# Side-chain swaps in a nanobody against PrtN

The target was the pyocin activator protein PrtN from Variovorax paradoxus.

Target sequence: MTPSALDSSSFEALHMELREALEAKHGPLLGGRALVTSMGHNTSAGLRQAQKRGQVPVALFNLPNRRGYFALTSDVAAWLARARLTGAPASKKGQPIETS

Starting nanobody, numbered sequentially along the chain: QVQLVESGGGPVEAGGSLRLSCAASGRTLSIYDVAWFRQAPGKEREFLSVLFPGGSSVSIADSVKGRFTMSRDPAKITVYLQMNGLKPEDTAVYYCAAVLKPNYRSYRDPSRWDDWGQGTQVTVSS

Backbone model:
């Protein structure tokens, strides 16, 4: 059972608030350590394994001549807003990403 | 729980195109993770594509990359799967699925998804 009374207007308001705050700090693009940490991982290798397994809840992409994954800050903000409004944690720090 | 209805399936000749639709009865899907799966006869359900909230977050399976695209029509509260260059191998029942509460299971795993449509048949003739 979903425990939330989440509606589109509450989501849109929080998404805009989070997007503005995060974009002010990081710009429209998240990469590197900021992305890894925002997704609840300790290392870029951990994030990469989660992406390979289909466990990352936002779209990740590469840029030419840039190392590692990127996400739109707006997309991360949207994910955080939904997590906040449904009562789910955004991510678990130290969550293992194992093959076994 | 949300009730999902797929439409747009049917017969099509190889090389043709179809657009499948997925809608929830009386509510928006804009805040849900929404995915398309398909199941060919005698096969397991196969993940095709996922659209995350926020409007631009799409991941698509390698097997259909370049041929299938997923999108949303906010005005109609509808999620689409555009299928181009259809092949006989694409013949299957196509399902949409949705989940509201974030979780950490693979989006490729059918168990990640709380709500499913009844499916729509796509049949590609050679």
């Amino acid at each position: 059972m979903t425990p939330s009374a989440l509606d589109s207007s509450s989501f849109e308001a929080l998404h805009m608030e989070l997007r503005e705050a995060l974009e002010a700090k990081h710009g429209p693009l998240l990469g590197g350590r900021a992305l890894v940490t925002s997704m609840g991982h300790n290392t870029s290798a951990g994030l990469r394994q989660a992406q390979k397994r289909g466990q990352v809840p936002v779209a990740l992409f590469n840029l030419p001549n840039r190392r590692g994954y990127f996400a739109l800050t707006s997309d991360v903000a949207a994910w955080l807003a939904r997590a906040r409004l449904t009562g789910a944690p955004a991510s678990k720090k130290g969550q293992p990403i194992e093959t076994s | 729980q949300v009730q999902l209805v797929e439409s747009g399936g049917g017969p099509v000749e190889a090389g043709g195109s179809l657009r499948l639709s997925c809608a929830a009865s009386g509510r928006t899907l804009s805040i849900y993770d929404v995915a398309w799966f398909r199941q060919a006869p005698g096969k397991e359900r196969e993940f095709l594509s996922v659209l995350f909230p926020g409007g631009s977050s799409v991941s698509i399976a390698d097997s259909v990359k370049g041929r299938f695209t997923m999108s949303r029509d906010p005005a109609k509260i509808t999620v689409y799967l555009q299928m181009n260059g259809l092949k006989p191998e694409d013949t299957a029942v196509y399902y949409c699925a949705a989940v509201l509460k974030p979780n950490y299971r693979s989006y490729r795993d059918p168990s990640r998804w709380d709500d499913w449509g009844q499916g729509t048949q796509v049949t590609v003739s050679s």

All structures and binding outcomes described here were computed, not measured.

## D33S/S56P

The first candidate, D33S/S56P in the binder's CDR1 and CDR2, was predicted to be very harmful. In the starting design, D33 formed a salt bridge with the target's R82, and S56 hydrogen-bonded to the target's D75. Serine lacks the charge for the former and proline lacks the hydroxyl for the latter. The candidate could not be placed reliably on the target, and either swap may have been responsible.

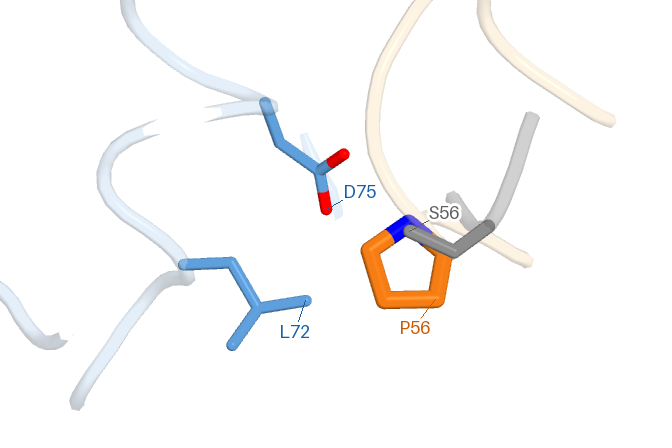
S56P laid onto the earlier pose near target L72 and D75, with the old side chain gray, the new one orange and target residues blue. Each close-up shows one of several predicted models, with close polar atoms joined by dashes; the text counts only contacts that most of the models share.

## S106H

The calculation strongly disfavored S106H in CDR3. The binder's serine had hydrogen-bonded to the backbone of target R53, at the end of a helix, and with histidine no dependable binding mode emerged. A small hydroxyl can tuck in close to a main chain, an approach that an imidazole ring probably found harder.

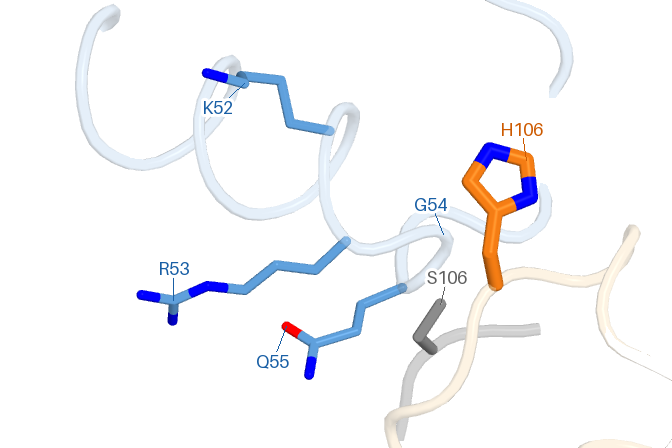
S106H beside target K52, R53, G54 and Q55.

## D33Y/Y104F

Pairing D33Y with the CDR3 swap Y104F was predicted to be severely damaging. D33Y replaced the acidic partner of target R82 with a bulky neutral ring. The binder's Y104 had rested against target W79 and hydrogen-bonded to the backbone of A90 and S91, and phenylalanine kept the ring but dropped the hydroxyl. With the complex left uncertain, the two losses could not be separated.

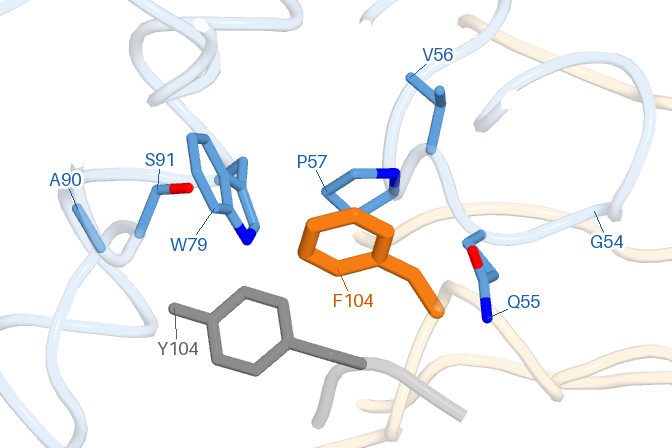
Y104F laid onto the earlier pose, with target residues including W79, A90 and S91.

## D33N/Y107R

The D33N/Y107R candidate was predicted to bind far more weakly. Asparagine kept the shape of the binder's D33 but removed the charge that paired with target R82. In CDR3, Y107 had lain against target G54 and shared a main-chain hydrogen bond with it. No trustworthy pose showed what arginine did there. Every candidate so far that neutralized position 33 had failed, which pointed to the salt bridge, although each carried a second swap.

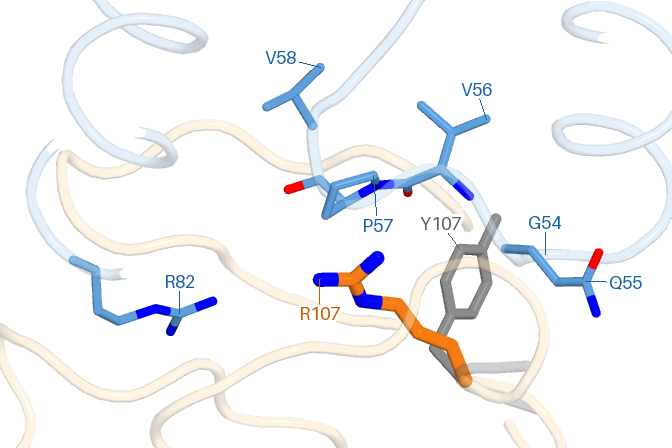
Y107R laid onto the earlier pose near target G54 through V58 and R82.

## Y107G

On its own, Y107G was predicted to be highly harmful. Glycine could in principle have kept the main-chain hydrogen bond to target G54, yet the binder no longer settled into a clear position. The likely costs were the lost side-chain cover over G54 and extra flexibility in a loop that had to present its backbone precisely.

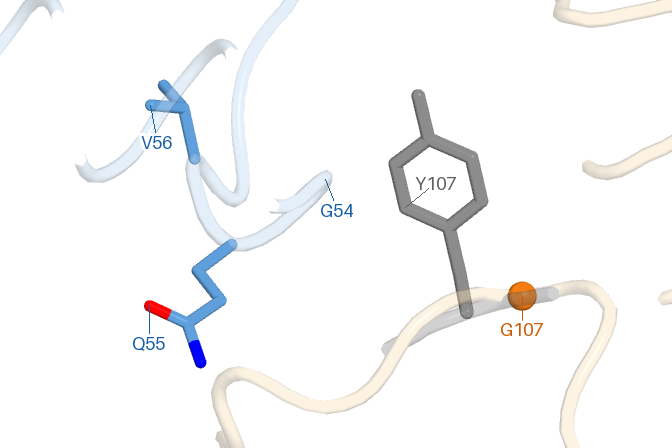
Y107G next to target G54, Q55 and V56.

## Y104D

Y104D was predicted to be tolerated, with essentially no change, and the starting sequence remained the working design. The tyrosine's contacts with target W79, A90 and S91 disappeared. In their place came a backbone hydrogen bond between the aspartate and target Q55, while binder S57 came to rest against target A59. Evidently the ring was dispensable, perhaps because the new contacts made up for it.

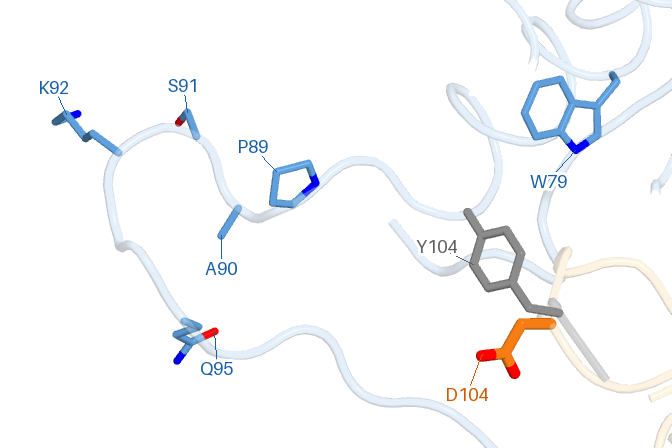
Y104D with target W79, P89 through K92, and Q95.

## T28Q/S106H

Combining T28Q in CDR1 with S106H was disfavored by the calculation. The binder's T28 had only grazed target S8, whereas the longer glutamine hydrogen-bonded to it. H106 leaned on target R53 and G54 but gave up the serine's hydrogen bond.

Elsewhere, the binder's framework residue K76 gained a salt bridge with target E12, and Y104 gained a backbone hydrogen bond with target Q55. Binder P102 lost touch with target A83, and binder R108 lost its bond to the backbone of target K52. The penalty was smaller than for S106H alone, so the glutamine may have partly compensated.

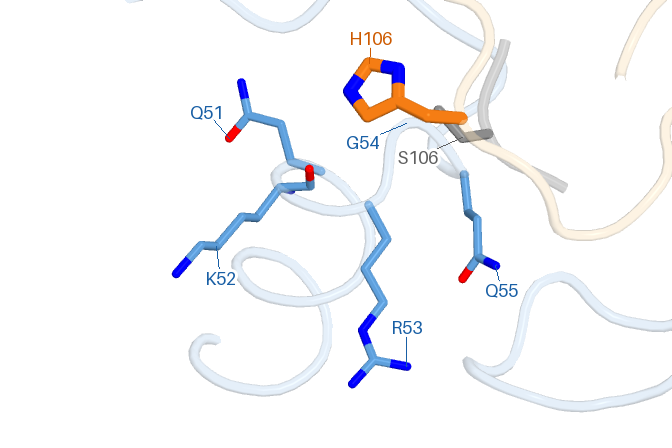
S106H with target Q51 through Q55.

## T28L/F52R

A large loss in predicted binding followed T28L/F52R. The binder's T28 had lain at the fringe, by target S8, but F52 in CDR2 had sat against target P57 and V58. Arginine would bring a charge to that nonpolar patch, making F52R the likelier culprit. The model gave no credible arrangement in which to check this, and the two swaps were not isolated.

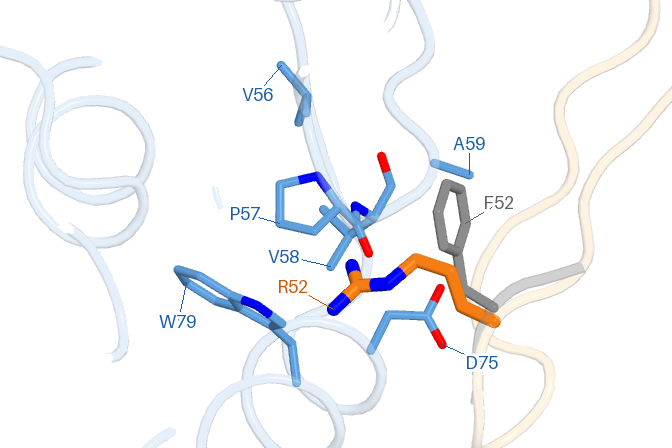
F52R laid onto the earlier pose near target V56 through A59, D75 and W79.

## P53D

P53D in CDR2 was predicted to be harmful. The binder's proline had nestled against target R82, and an acid beside an arginine might look attractive, but the candidate's placement became uncertain. R82 already had a partner in binder D33. A second carboxylate may have competed with it, and removing the proline may also have loosened the CDR2 turn.

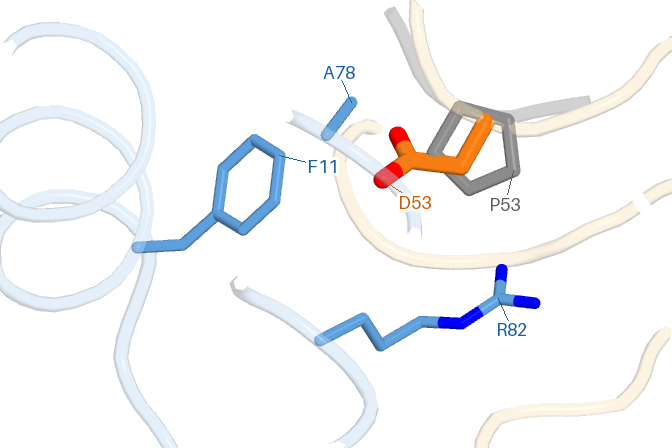
P53D near target F11, A78 and R82.

## F52I

The single swap F52I was predicted to be badly damaging. The binder's phenylalanine had covered target P57 and V58, and isoleucine yielded no convincing complex. Hydrophobicity alone was therefore not enough. The reach and flat face of the aromatic ring, which stacks well against proline, probably mattered.

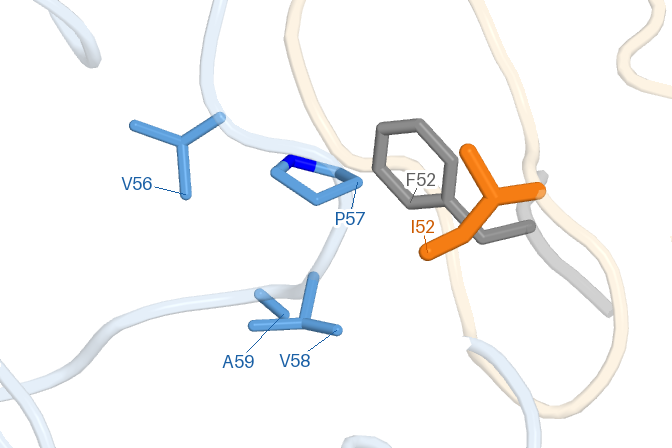
F52I beside target V56, P57, V58 and A59.

## T28S

T28S was predicted to be harmless but brought no gain, so it was not kept. The threonine's glancing contact with target S8 gave way to no persistent contact at all, consistent with a peripheral position. The hydrogen bond from binder S56 to target D75 also vanished without an evident net cost, suggesting that it was not essential.

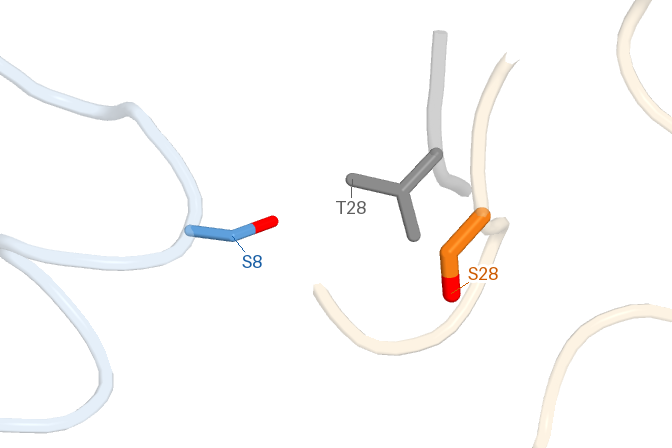
T28S near target S8.

## Y107R/R108Y

The calculation favored Y107R/R108Y, which exchanged two neighbors in CDR3, and this candidate became the working design. R107 preserved both the main-chain hydrogen bond and the close fit with target G54, and added a hydrogen bond to the backbone of target V56. Y108 gave up the old arginine's bonds to the backbone of target K52 and R53 and lay against R53 and G54 instead. Binder P53 also picked up target F11.

The exchange plausibly let arginine reach an exposed carbonyl while keeping an aromatic ring over this corner of the target, though neither swap could take sole credit. It also showed that R107 was acceptable in this setting, adding to the suspicion that D33N had sunk the earlier pair.

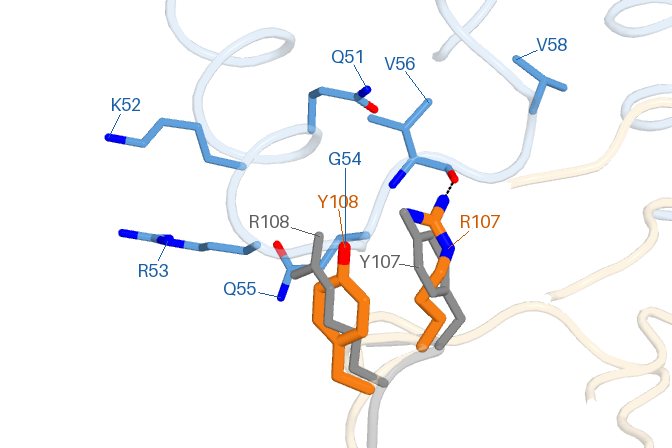
Y107R/R108Y with target Q51 through V56 and V58.

## D33E/P53W

Against the new working design, D33E/P53W was predicted to bind more weakly. Glutamate kept the negative charge, but the salt bridge to target R82 dwindled to a marginal contact. W53 still touched R82 and reached target P57 and W79, while losing the proline's contact with F11. The longer acid may have been poorly aligned, or the bulky indole may have displaced it.

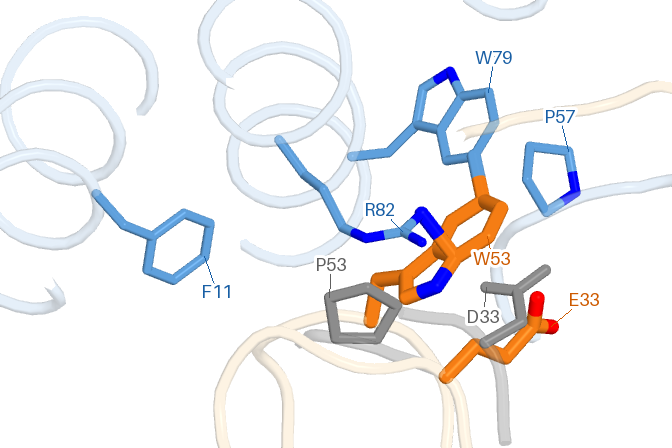
D33E/P53W among target F11, P57, W79 and R82.

## Y108G

Y108G was predicted to be damaging. The binder's tyrosine had covered target R53 and G54, and glycine made no lasting contact. Binder P53 also slipped away from target F11, and a new contact between binder Y104 and target P57 did not make up the difference. This supported a real contribution from the side chain at 108, through surface burial, loop stability or both.

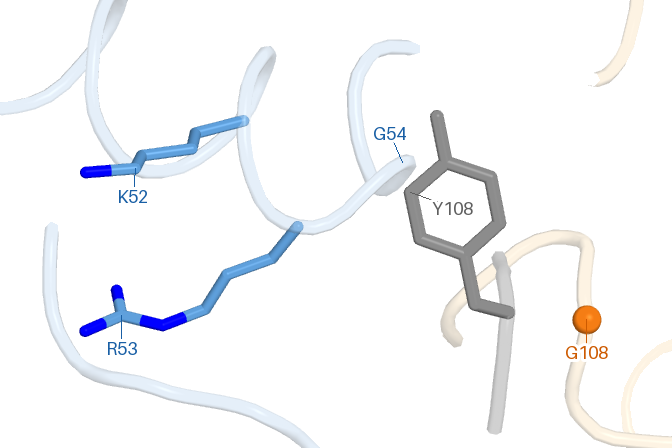
Y108G by target K52, R53 and G54.

## Y104P

Y104P was predicted to be advantageous and joined Y107R/R108Y in the working design. By this stage the binder's Y104 only brushed target Q55, whereas P104 made a backbone hydrogen bond with it. Proline has no amide hydrogen to donate, so it presumably acted through its carbonyl. Its ring may have held CDR3 in a shape suited to that bond.

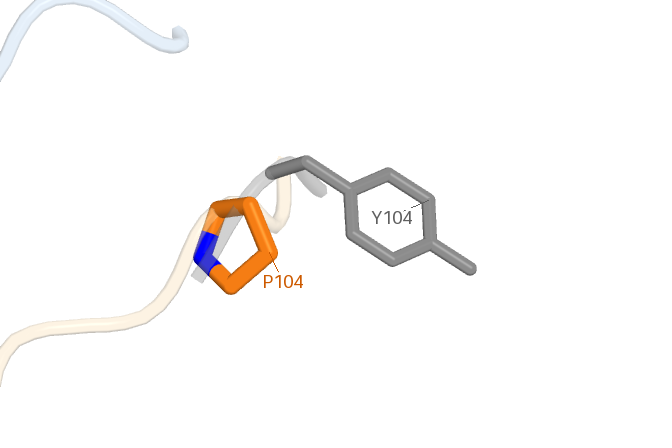
Y104P, with no target residue close enough to be drawn.

## I31G/K101L

The calculation heavily disfavored I31G/K101L. In CDR1, I31 had fitted against target L6, S8 and F11, and glycine retained only the backbone hydrogen bond to target R82. In CDR3, L101 touched target T86 just as the lysine had. Binder S30 gained a hydrogen bond to target E12, but binder L100 lost its backbone bond to R82. Stripping the isoleucine from a largely nonpolar patch seemed the main cost, although K101L was never tested alone.

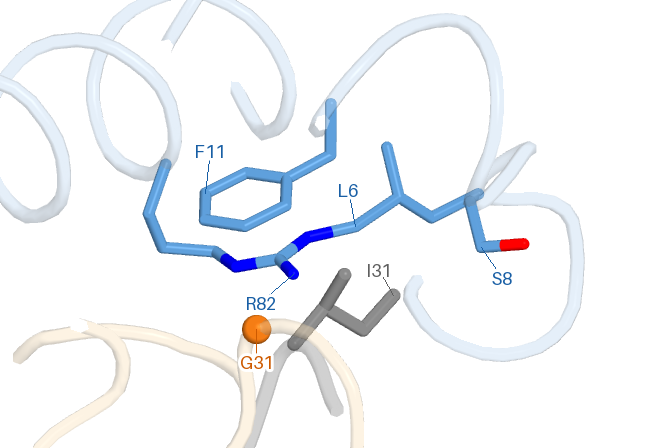
I31G with target L6, S8, F11 and R82.

## Y32N

Y32N in CDR1 was predicted to weaken binding greatly. The binder's tyrosine had made only slight contact with target R82, yet asparagine left the complex poorly defined. Direct contacts did not explain this. Sitting between I31 and D33, the ring may have supported the loop that presented them.

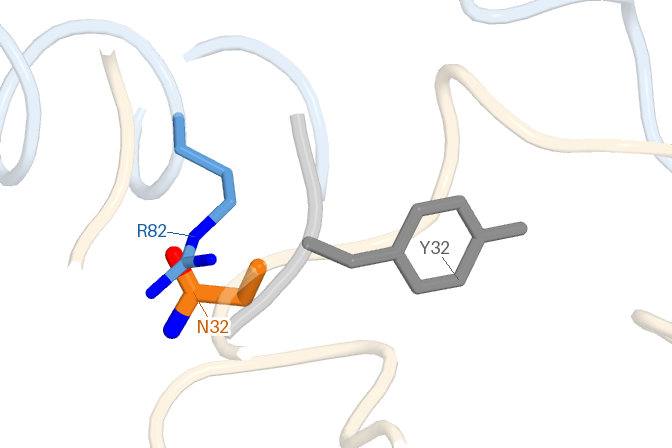
Y32N laid onto the earlier pose near target R82.

## P104S

P104S was predicted to be harmful, and proline stayed. Serine kept the backbone hydrogen bond with target Q55, and binder P102 even gained contact with target W79, so the contacts did not account for the decline. Aspartate had also made the Q55 bond without an improvement. Together these results suggested that proline's advantage lay in restraining the loop.

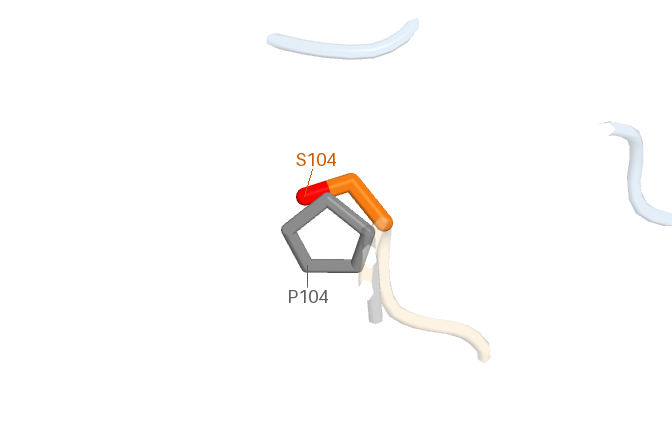
P104S, with no target residue near enough to be shown.

## The resulting design

The best design carried Y104P/Y107R/R108Y, all in CDR3. It was predicted to bind far more tightly than the starting nanobody, although confidence in its modelled interface was only moderate.

Final sequence: QVQLVESGGGPVEAGGSLRLSCAASGRTLSIYDVAWFRQAPGKEREFLSVLFPGGSSVSIADSVKGRFTMSRDPAKITVYLQMNGLKPEDTAVYYCAAVLKPNPRSRYDPSRWDDWGQGTQVTVSS

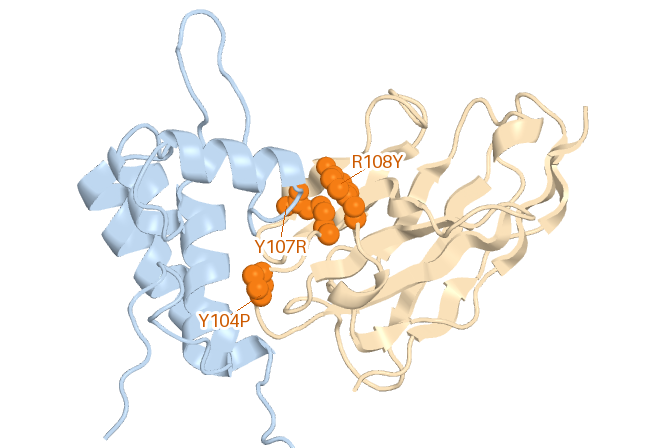
The whole final complex, with the target pale blue, the binder pale orange and the side chains that differ from the start as orange spheres.

## What the predictions favored against PrtN

The target's helical R82 was the hub of the modelled interface, forming a salt bridge with binder D33, making backbone hydrogen bonds with I31 and L100, and lying against P53. The predictions favored aspartate at 33, though its replacements were only tested in pairs, and proline at 53. On the nonpolar surfaces nearby, they favored a hydrophobic side chain such as I31 against target L6 and F11, and the aromatic F52 against target P57, V58 and A59. The binder's Y32 was worth keeping despite its scant contact.

The other anchor was the target's stretch from R53 to V56, recognized largely through its backbone. There the calculation preferred a binder with a rigid proline at 104, a small hydrogen-bonding serine at 106, arginine at 107 and tyrosine at 108.

The swaps to avoid, by these predictions, were glycine at binder positions 107 and 108 and probably 31, histidine at 106, an acid at 53, and loss of the ring at 32 or 52. Position 28 appeared more forgiving. New contacts did not guarantee tighter predicted binding, and several candidates that gained them while disturbing these anchors were still disfavored.